# Side-chain changes in an antibody Fv against a YdhG-like protein

The surface that the antibody covers on its target, a YdhG-like domain-containing protein, runs from an N-terminal helix across several strands and their connecting loops. All structures are modelled, and every effect on binding is a computational judgement of the predicted interface, with nothing measured.

Target sequence: MTFARDPRVDDYIGALPAWQQEICERVRGLIHDADPAVVETIKRTVQPYFVLDGNVCALLAARDHVNVFLYDGAMVPDPEGIITAGHDNATARTVAFREGEPINERALLAMFRAIIANNRAGGWRKLKADPDRRPGL

Starting Fv: VH: QVQLKESGPGLVAPSQSLSITCTVSGLSNTPSFDNWVRQPPGKGLEWLGMIWYRDEKNYNSTLKSRLSISKDNSKSQIFLKMNSLQTIDDARYYCVRMGLSPSQPTYWGQGTLVTVSA VL: QAVVTQESALTTSPGETVTLTCRSSTGAVTEEYIANWVQEKPDHLFTGLIGATSNRLPGVPARFSGSLIGDKAALTITGAQTEDEAIYFCALYGDNGIVFGGGTKLTVL

Computed backbone of the complex, before any changes:
């Protein structure tokens, strides 16, 4: 599986403990599997961001977990309940992974695909205003 | 361990340029970000800018037109240049090394006092 | 640009728990953001305490912890000591770089 790597994202991940590197590289692979047009960048000074017609997700490694921040994740179905935080936020959602925790790759990939579909359709704010335009993935 | 030391001019005439050197000892091979921060007398901290270890730079937007950050990895030095100094630029200037990993320490230099005087 | 707001001053006593907060003018401080905490003691002695919102940096006493409380970043000192009397700055990573709060002067009586 190959994709265009941003060296700054490589550096961020490479500076982490091995278990966090594994999580970040697995998630990185999934977001690129969701759509080959996904681009890596750095935002908020040092954070890895993944973008396609807007933000899709961001990574933040904390002491005991890795956060995958889902942009506009409130508009994304979560039938398997993988979102761990952000339910009191209007738009943002977080999936947190701790050491040894399995990644539900199928569910996470589906969420990335749904966010990307919303971005390509003009963003969640536009979709919320006209529900009949939702792409439905 | 990693230590940072700033070396600057002390006094700068109004409208002149400031150059400060941060010398880093106790080398680390872990990727990091080097920052410049200042503290005016009796006031809080103001971030000036940073240089990524791959030479990418980011500047405080209000000061960007007057700032230049660079480095020389062969000498383990980071440089700050600021143009067109006025008395509002009086401050203690610090270099700060921050790690990318959540378990890496943050290192502060002792700072160097810069006074802009007529 | 974002304004980062902290309590200007707080007073506590040895052995008490005190919490300092850090708010951004641009919205809630969420799990997406990096919030750092730095201690300033006389004379101009700066020590990093917390990185990535909750990660206690090496060598920092266990009584210091970082968290999110509501829509703010927080520094909690559990069992404050007289040597904790200092100025505490939060720093938030934003799109235009790092923004420091105004600092909280903590007095320990």
């Amino acid at each position: 599986m190959t994709f265009a790597r941003d060296p700054r994202v490589d550096d961020y991940i490479g500076a982490l403990p091995a278990w966090q590197q594994e999580i970040c590289e697995r998630v990185r692979g999934l977001i690129h599997d969701a759509d080959p047009a996904v681009v890596e960048t750095i935002k908020r000074t040092v954070q890895p961001y993944f973008v396609l017609d807007g933000n899709v997700c961001a990574l933040l490694a904390a002491r005991d977990h890795v956060n995958v921040f889902l942009y506009d994740g409130a508009m994304v179905p979560d039938p398997e309940g993988i979102i761990t935080a952000g339910h009191d936020n209007a738009t943002a959602r977080t999936v947190a992974f701790r050491e040894g925790e399995p990644i539900n790759e199928r569910a996470l990939l589906a969420m990335f695909r749904a966010i990307i579909a919303n971005n390509r359709a003009g963003g969640w704010r536009k979709l919320k205003a006209d529900p009949d335009r939702r792409p439905g993935l | 361990q990693v230590q940072l030391k700033e070396s600057g001019p002390g006094l700068v005439a109004p409208s002149q340029s400031l150059s400060i050197t941060c010398t880093v000892s106790g080398l680390s091979n872990t990727p990091s970000f080097d920052n410049w921060v200042r503290q005016p007398p009796g006031k809080g901290l103001e971030w000036l800018g940073m240089i990524w270890y791959r030479d990418e730079k980011n500047y405080n937007s209000t000061l960007k037109s007057r700032l230049s950050i660079s480095k020389d990895n062969s000498k383990s030095q980071i440089f700050l240049k600021m143009n067109s100094l006025q008395t509002i630029d009086d401050a203690r200037y610090y270099c700060v090394r921050m790690g990318l990993s959540p378990s890496q320490p943050t290192y502060w230099g002792q700072g160097t006092l810069v006074t802009v005087s007529a | 640009q974002a304004v980062v707001t902290q309590e200007s001053a707080l007073t506590t006593s040895p052995g008490e728990t005190v919490t300092l907060t850090c708010r951004s003018s641009t919205g809630a401080v969420t799990e997406e953001y990096i919030a750092n905490w730095v201690q300033e003691k006389p004379d101009h002695l700066f020590t990093g305490l917390i990185g990535a919102t909750s990660n206690r940096l090496p060598g920092v006493p266990a009584r210091f912890s970082g968290s999110l409380i509501g829509d703010k970043a927080a520094l909690t000192i559990t069992g404050a000591q007289t040597e904790d009397e200092a100025i505490y700055f939060c720093a938030l990573y934003g799109d235009n770089g790092i923004v420091f709060g105004g600092g909280t002067k903590l007095t320990v009586l």

Numbering is sequential along each chain. Binder residues are marked heavy or light; unmarked residues are the target's.

## 1. Heavy 33 and light 33, 55 and 93

Heavy Phe33, against Val46, changes to Leu. Light Tyr33, hydrogen-bonded to Arg44, changes to Trp, light Asn55, against Arg63, to Asp, and light Tyr93, on Thr45 and Val46, to Arg. Predicted affinity is essentially unchanged, so the starting design remains the current lead. The aspartate bonds to the Arg63 backbone and the arginine to that of Arg44, but lost bonds to Thr45 and Gln47 may offset this.

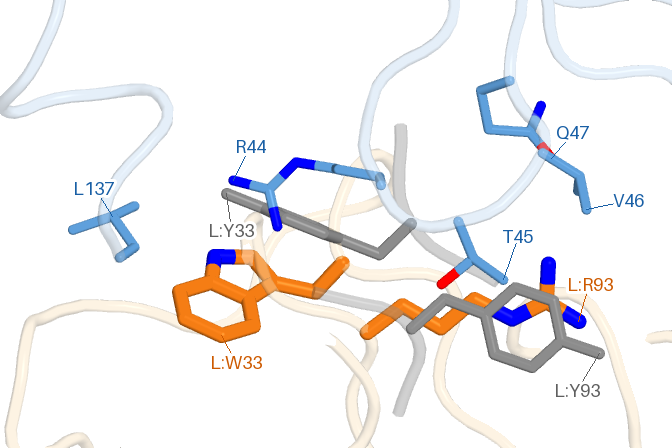
Light Tyr93 to Arg and Tyr33 to Trp near target Arg44, Thr45 and Val46, with old side chains gray, new ones orange and target residues blue. Dashes in these pictures mark polar contacts in a single prediction; a bond that most other predictions lack is treated as absent in the text.

## 2. Heavy 54 and 103

Heavy Arg54, which touches Pro7 and forms a salt bridge with Asp11, changes to Tyr. Heavy Ser103, without a lasting contact, changes to Phe. Predicted affinity rises, and both are carried forward. The tyrosine lies against Pro7 and Asp11, while the phenylalanine reaches Pro17 and Arg63. Added aromatic packing plausibly outweighs the lost salt bridge.

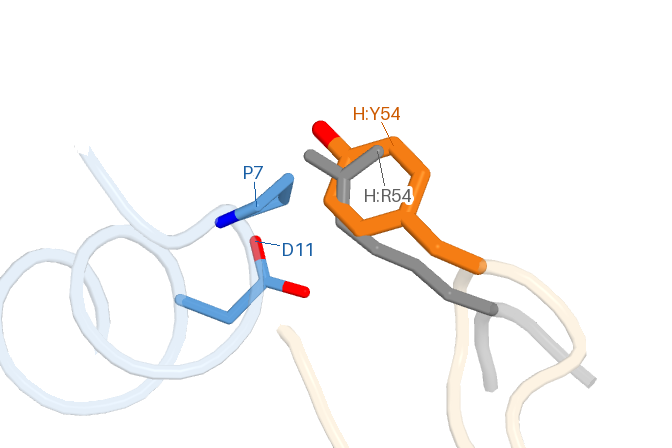
Heavy Arg54 to Tyr beside target Pro7 and Asp11.

## 3. Light 31 and 93

Light Glu31, hydrogen-bonded to His65 and Asn67, changes to Leu, and light Tyr93, on Thr45 and Val46, to His. The variant comes out level in the prediction and is not kept. Leucine only grazes Phe69, and histidine rests on Arg44 and Thr45. New bonds to Ala61 and Arg63 elsewhere may compensate for those lost.

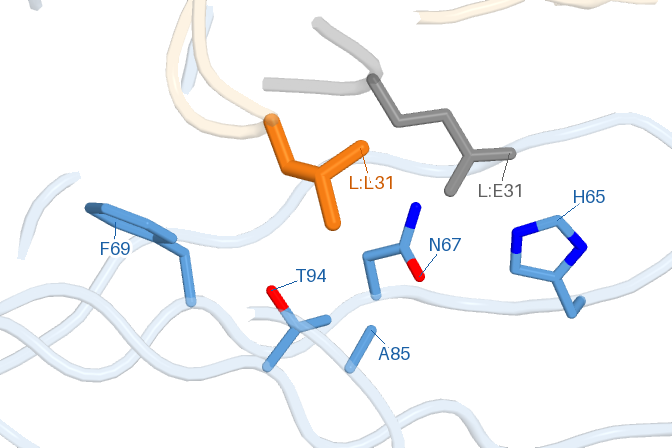
Light Glu31 to Leu near target His65, Asn67 and Phe69.

## 4. Heavy 54 and light 97

Heavy Tyr54, against Pro7 and Asp11, changes to Gln, and light Gly97, at the edge of Thr45, to Leu. Predicted affinity falls sharply. Glutamine bonds to Asp11 and the leucine backbone to Thr45, so the cost may lie in losing the ring or the glycine's flexibility.

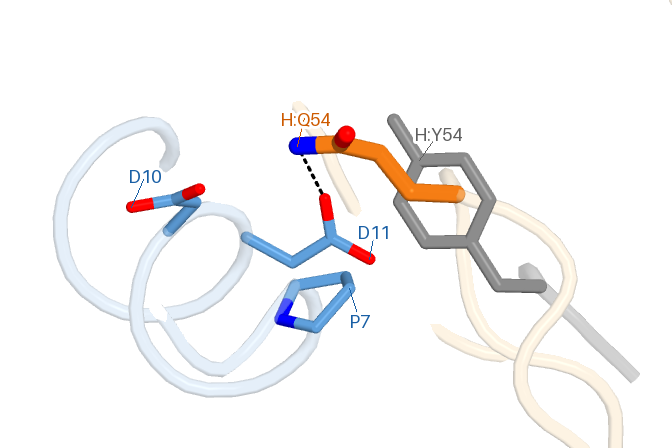
Heavy Tyr54 to Gln near target Pro7, Asp10 and Asp11.

## 5. Light 93 and 95

Light Tyr93, on Thr45 and Val46, changes to Val, and light Asp95, bonded to the Arg44 backbone, to Gly. This is a poorer predicted binder. Valine reaches only Thr45, glycine loses the bond, and heavy-chain contacts with Ala15 and Val46 fade. The smaller side chains may leave this loop underfilled.

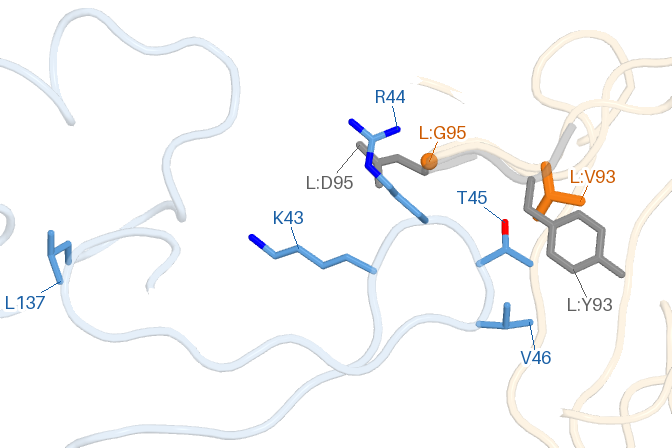
Light Tyr93 to Val and Asp95 to Gly near target Arg44, Thr45 and Val46.

## 6. Heavy 33 and 103

Heavy Phe33, against Val46, changes to Gly, and heavy Phe103, against Pro17 and Arg63, to Leu. The pair is predicted to weaken binding greatly. Glycine makes no lasting contact, and leucine trades Pro17 for Ala62. Reduced nonpolar coverage at either site is a likely cause.

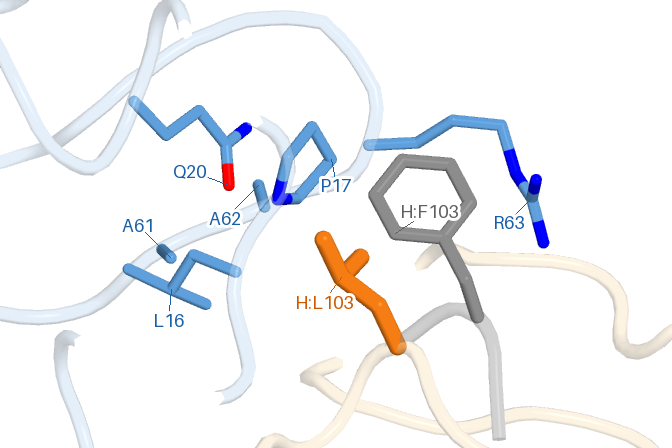
Heavy Phe103 to Leu near target Pro17, Ala62 and Arg63.

## 7. Heavy 33, 52, 101 and 103

Heavy Phe33, on Val46, changes to Leu, and heavy Trp52, on Arg8, Ile42 and Val46, to Gln. Heavy Ser101, bonded to the Ala15 backbone, changes to Asp, and heavy Phe103, on Pro17 and Arg63, to Trp. The variant is predicted to bind far worse. It cannot be placed reliably on the target, so contacts offer no explanation.

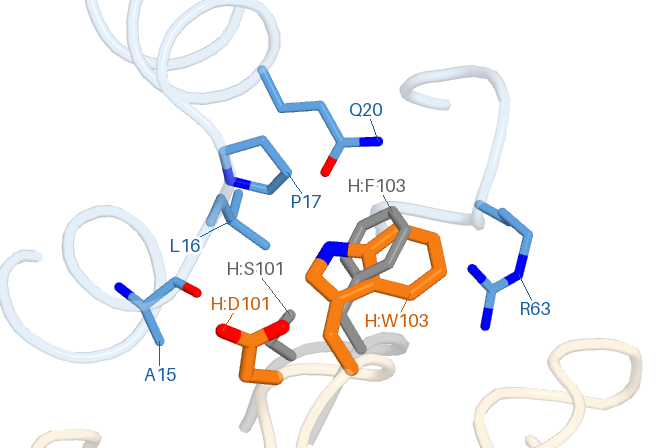
Heavy Phe103 to Trp and Ser101 to Asp, overlaid on the earlier design's pose, near target Ala15, Pro17 and Arg63.

## 8. Light 95 and 97

Light Asp95, bonded to the Arg44 backbone, changes to Val, and light Gly97, bordering Thr45, to Ser. The design comes out behind in the prediction. The serine backbone bonds to Thr45, but valine only brushes Arg44, and heavy-chain contacts with Arg8 and Ala15 disappear. A shift in the loop could be responsible.

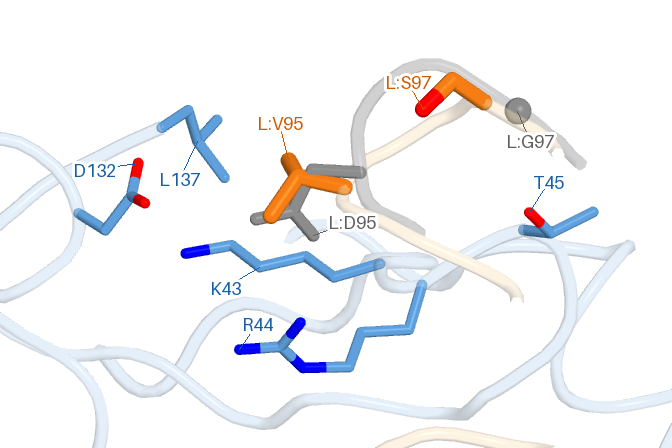
Light Asp95 to Val and Gly97 to Ser near target Arg44 and Thr45.

## 9. Light 32, 33, 55 and 95

Light Glu32, salt-bridged to Arg44 and touching Phe69, changes to Gln. Light Tyr33, bonded to Arg44 and Gly136, changes to His. Light Asn55, bonded to Arg63, changes to Ser, and light Asp95, bonded to the Arg44 backbone, to Ile. Predicted affinity rises substantially, and all four enter the current lead.

The glutamine lies against Arg44 and Phe69 and hydrogen-bonds to Gln47, Tyr49 and Tyr71, while the other new residues make only marginal contact. An amide both donates and accepts hydrogen bonds, which may suit this polar cluster better than a carboxylate, though the change is not tested alone.

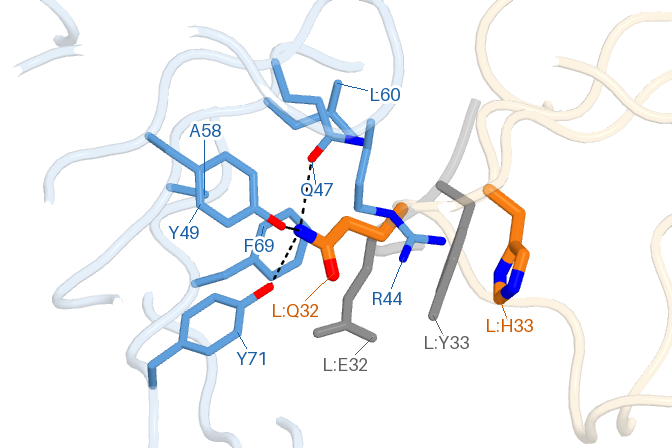
Light Glu32 to Gln and Tyr33 to His near target Arg44, Gln47, Tyr49 and Tyr71.

## 10. Heavy 54 and 103, light 32 and 95

Heavy Tyr54, on Pro7, Arg8 and Asp11, changes to Arg, and heavy Phe103, on Pro17, Gln20 and Arg63, to Asp. Light Gln32, bonded to Gln47, Tyr49 and Tyr71, changes to Glu, and light Ile95, skimming Arg44, to Val. The result is a much poorer predicted binder. The Asp11 salt bridge returns, but aspartate hardly reaches Pro17 and glutamate retains only Phe69. Charge appears a poor substitute for the rings and the amide.

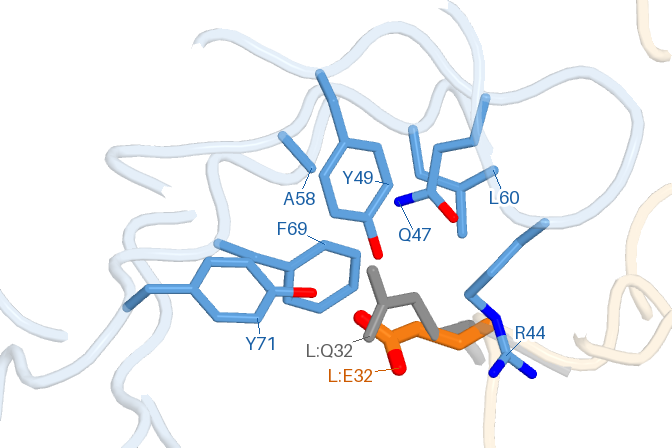
Light Gln32 to Glu near target Gln47, Tyr49, Phe69 and Tyr71.

## 11. Heavy 105 and light 94

Heavy Pro105, with no lasting target contact, changes to Lys, and light Gly94, bordering Arg44 and Thr45, to Phe. Predicted affinity falls. Contacts stay the same and do not explain this; proline and glycine may help shape their loops.

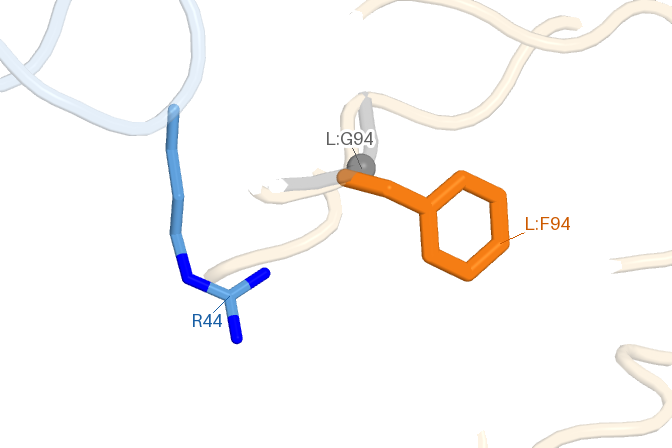
Light Gly94 to Phe near target Arg44.

## 12. Light 31 and 97

Light Glu31, bonded to His65 and Asn67, changes to Met, and light Gly97, bordering Thr45, to Asn. The variant falls far behind in the prediction. Neither new residue makes firm contact, and heavy Ser101 loses Ala15. Since losing the glutamate is tolerated in step 3, the glycine replacement is the stronger suspect.

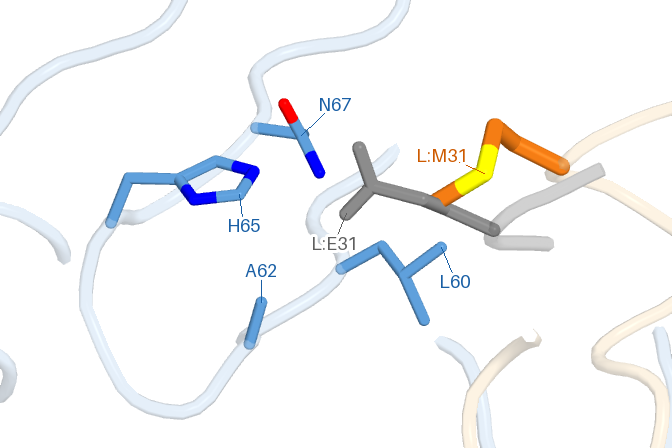
Light Glu31 to Met near target Leu60, His65 and Asn67.

## 13. Heavy 53 and light 34

Heavy Tyr53, bonded to Asp11, changes to Thr, and light Ile34, against Gln47 and Leu60, to Ala. The design is predicted to bind better and becomes the current lead. Threonine scarcely meets Asp11, while alanine keeps Leu60. Less bulk may let the heavy CDR3 loop resettle: heavy Leu100 regains Val46, heavy Pro102 bonds to Arg63, and heavy Gln104 replaces heavy Ser101 at the Ala15 backbone.

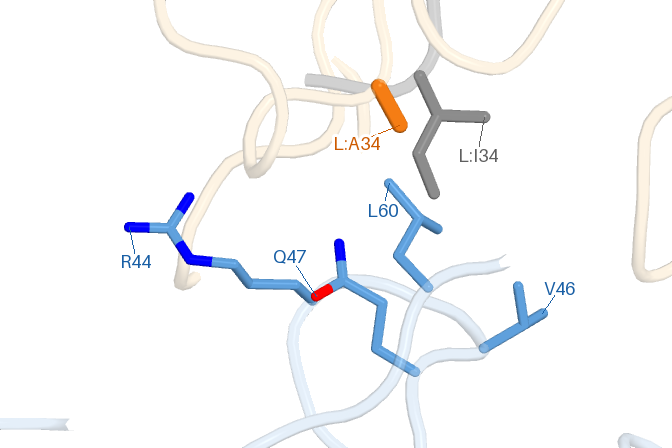
Light Ile34 to Ala near target Gln47 and Leu60.

## 14. Heavy 52 and light 93

Heavy Trp52, on Arg8, Ile42 and Val46, changes to Asp, and light Tyr93, against Thr45 and backbone-bonded to Arg44, to Phe. Predicted affinity holds steady, and neither is kept. Phenylalanine preserves both contacts, suggesting the hydroxyl is dispensable. Aspartate only grazes Arg8, and the contacts do not explain why losing the tryptophan is tolerated.

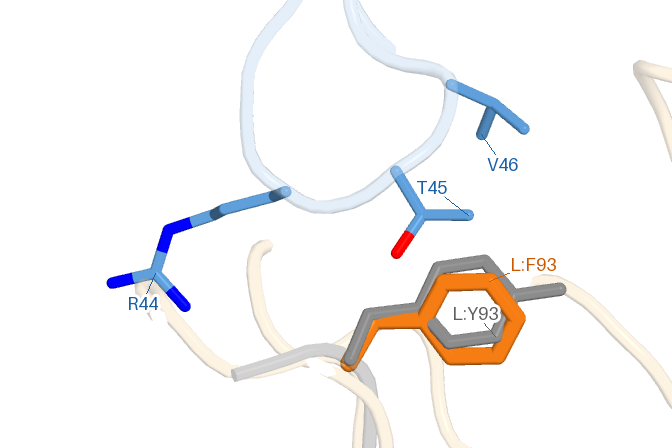
Light Tyr93 to Phe near target Arg44, Thr45 and Val46.

## 15. Heavy 102 and 103, light 31 and 56

Heavy Pro102, on Ala62 and Arg63, changes to Lys, and heavy Phe103, on Leu16, Pro17, Gln20 and Arg63, to Leu. Light Glu31, on His65, Asn67 and Phe69, and light Arg56, backbone-bonded to Arg63, each change to Tyr. Predicted affinity falls steeply. No dependable binding geometry emerges, leaving the cause unresolved.

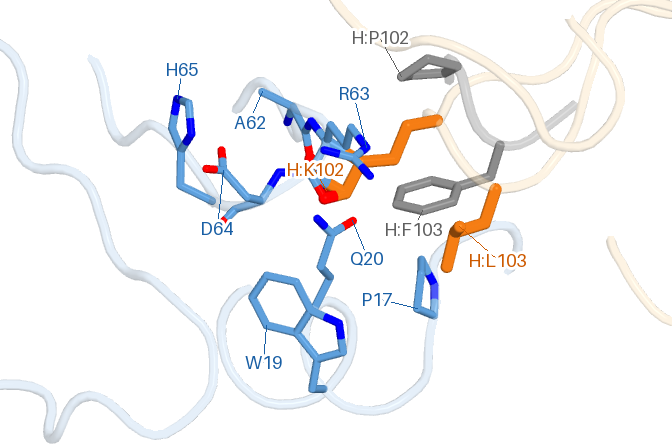
Heavy Phe103 to Leu and Pro102 to Lys near target Pro17, Gln20, Ala62 and Arg63.

## The resulting design

The best design, from step 13, combines the changes of steps 2, 9 and 13. It is predicted to bind far better than the start, with a confidently modelled interface.

Final Fv: VH: QVQLKESGPGLVAPSQSLSITCTVSGLSNTPSFDNWVRQPPGKGLEWLGMIWTYDEKNYNSTLKSRLSISKDNSKSQIFLKMNSLQTIDDARYYCVRMGLSPFQPTYWGQGTLVTVSA VL: QAVVTQESALTTSPGETVTLTCRSSTGAVTEQHAANWVQEKPDHLFTGLIGATSSRLPGVPARFSGSLIGDKAALTITGAQTEDEAIYFCALYGINGIVFGGGTKLTVL

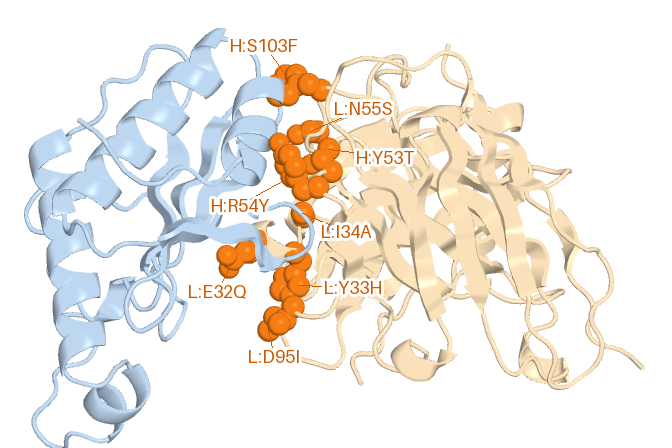
The final complex, with the target pale blue, the binder pale orange and side chains that differ from the start as orange spheres.

## What this target wants from a binder

The predictions favor aromatic rings at heavy 54, over Pro7, Arg8 and Asp11, and heavy 103, over Leu16, Pro17, Gln20 and Arg63. They favor a neutral amide at light 32, facing Gln47, Tyr49 and Tyr71, nonpolar cover for Val46 from heavy 33 and 100, and smaller residues at heavy 53 and light 34. Light 93 appears to accept several large side chains.

Because changes come in groups, individual roles remain inferences. The predictions argue against trading those rings or the amide for charges, reducing heavy 33 to glycine, and replacing light Gly94, light Gly97 or the heavy CDR3 prolines.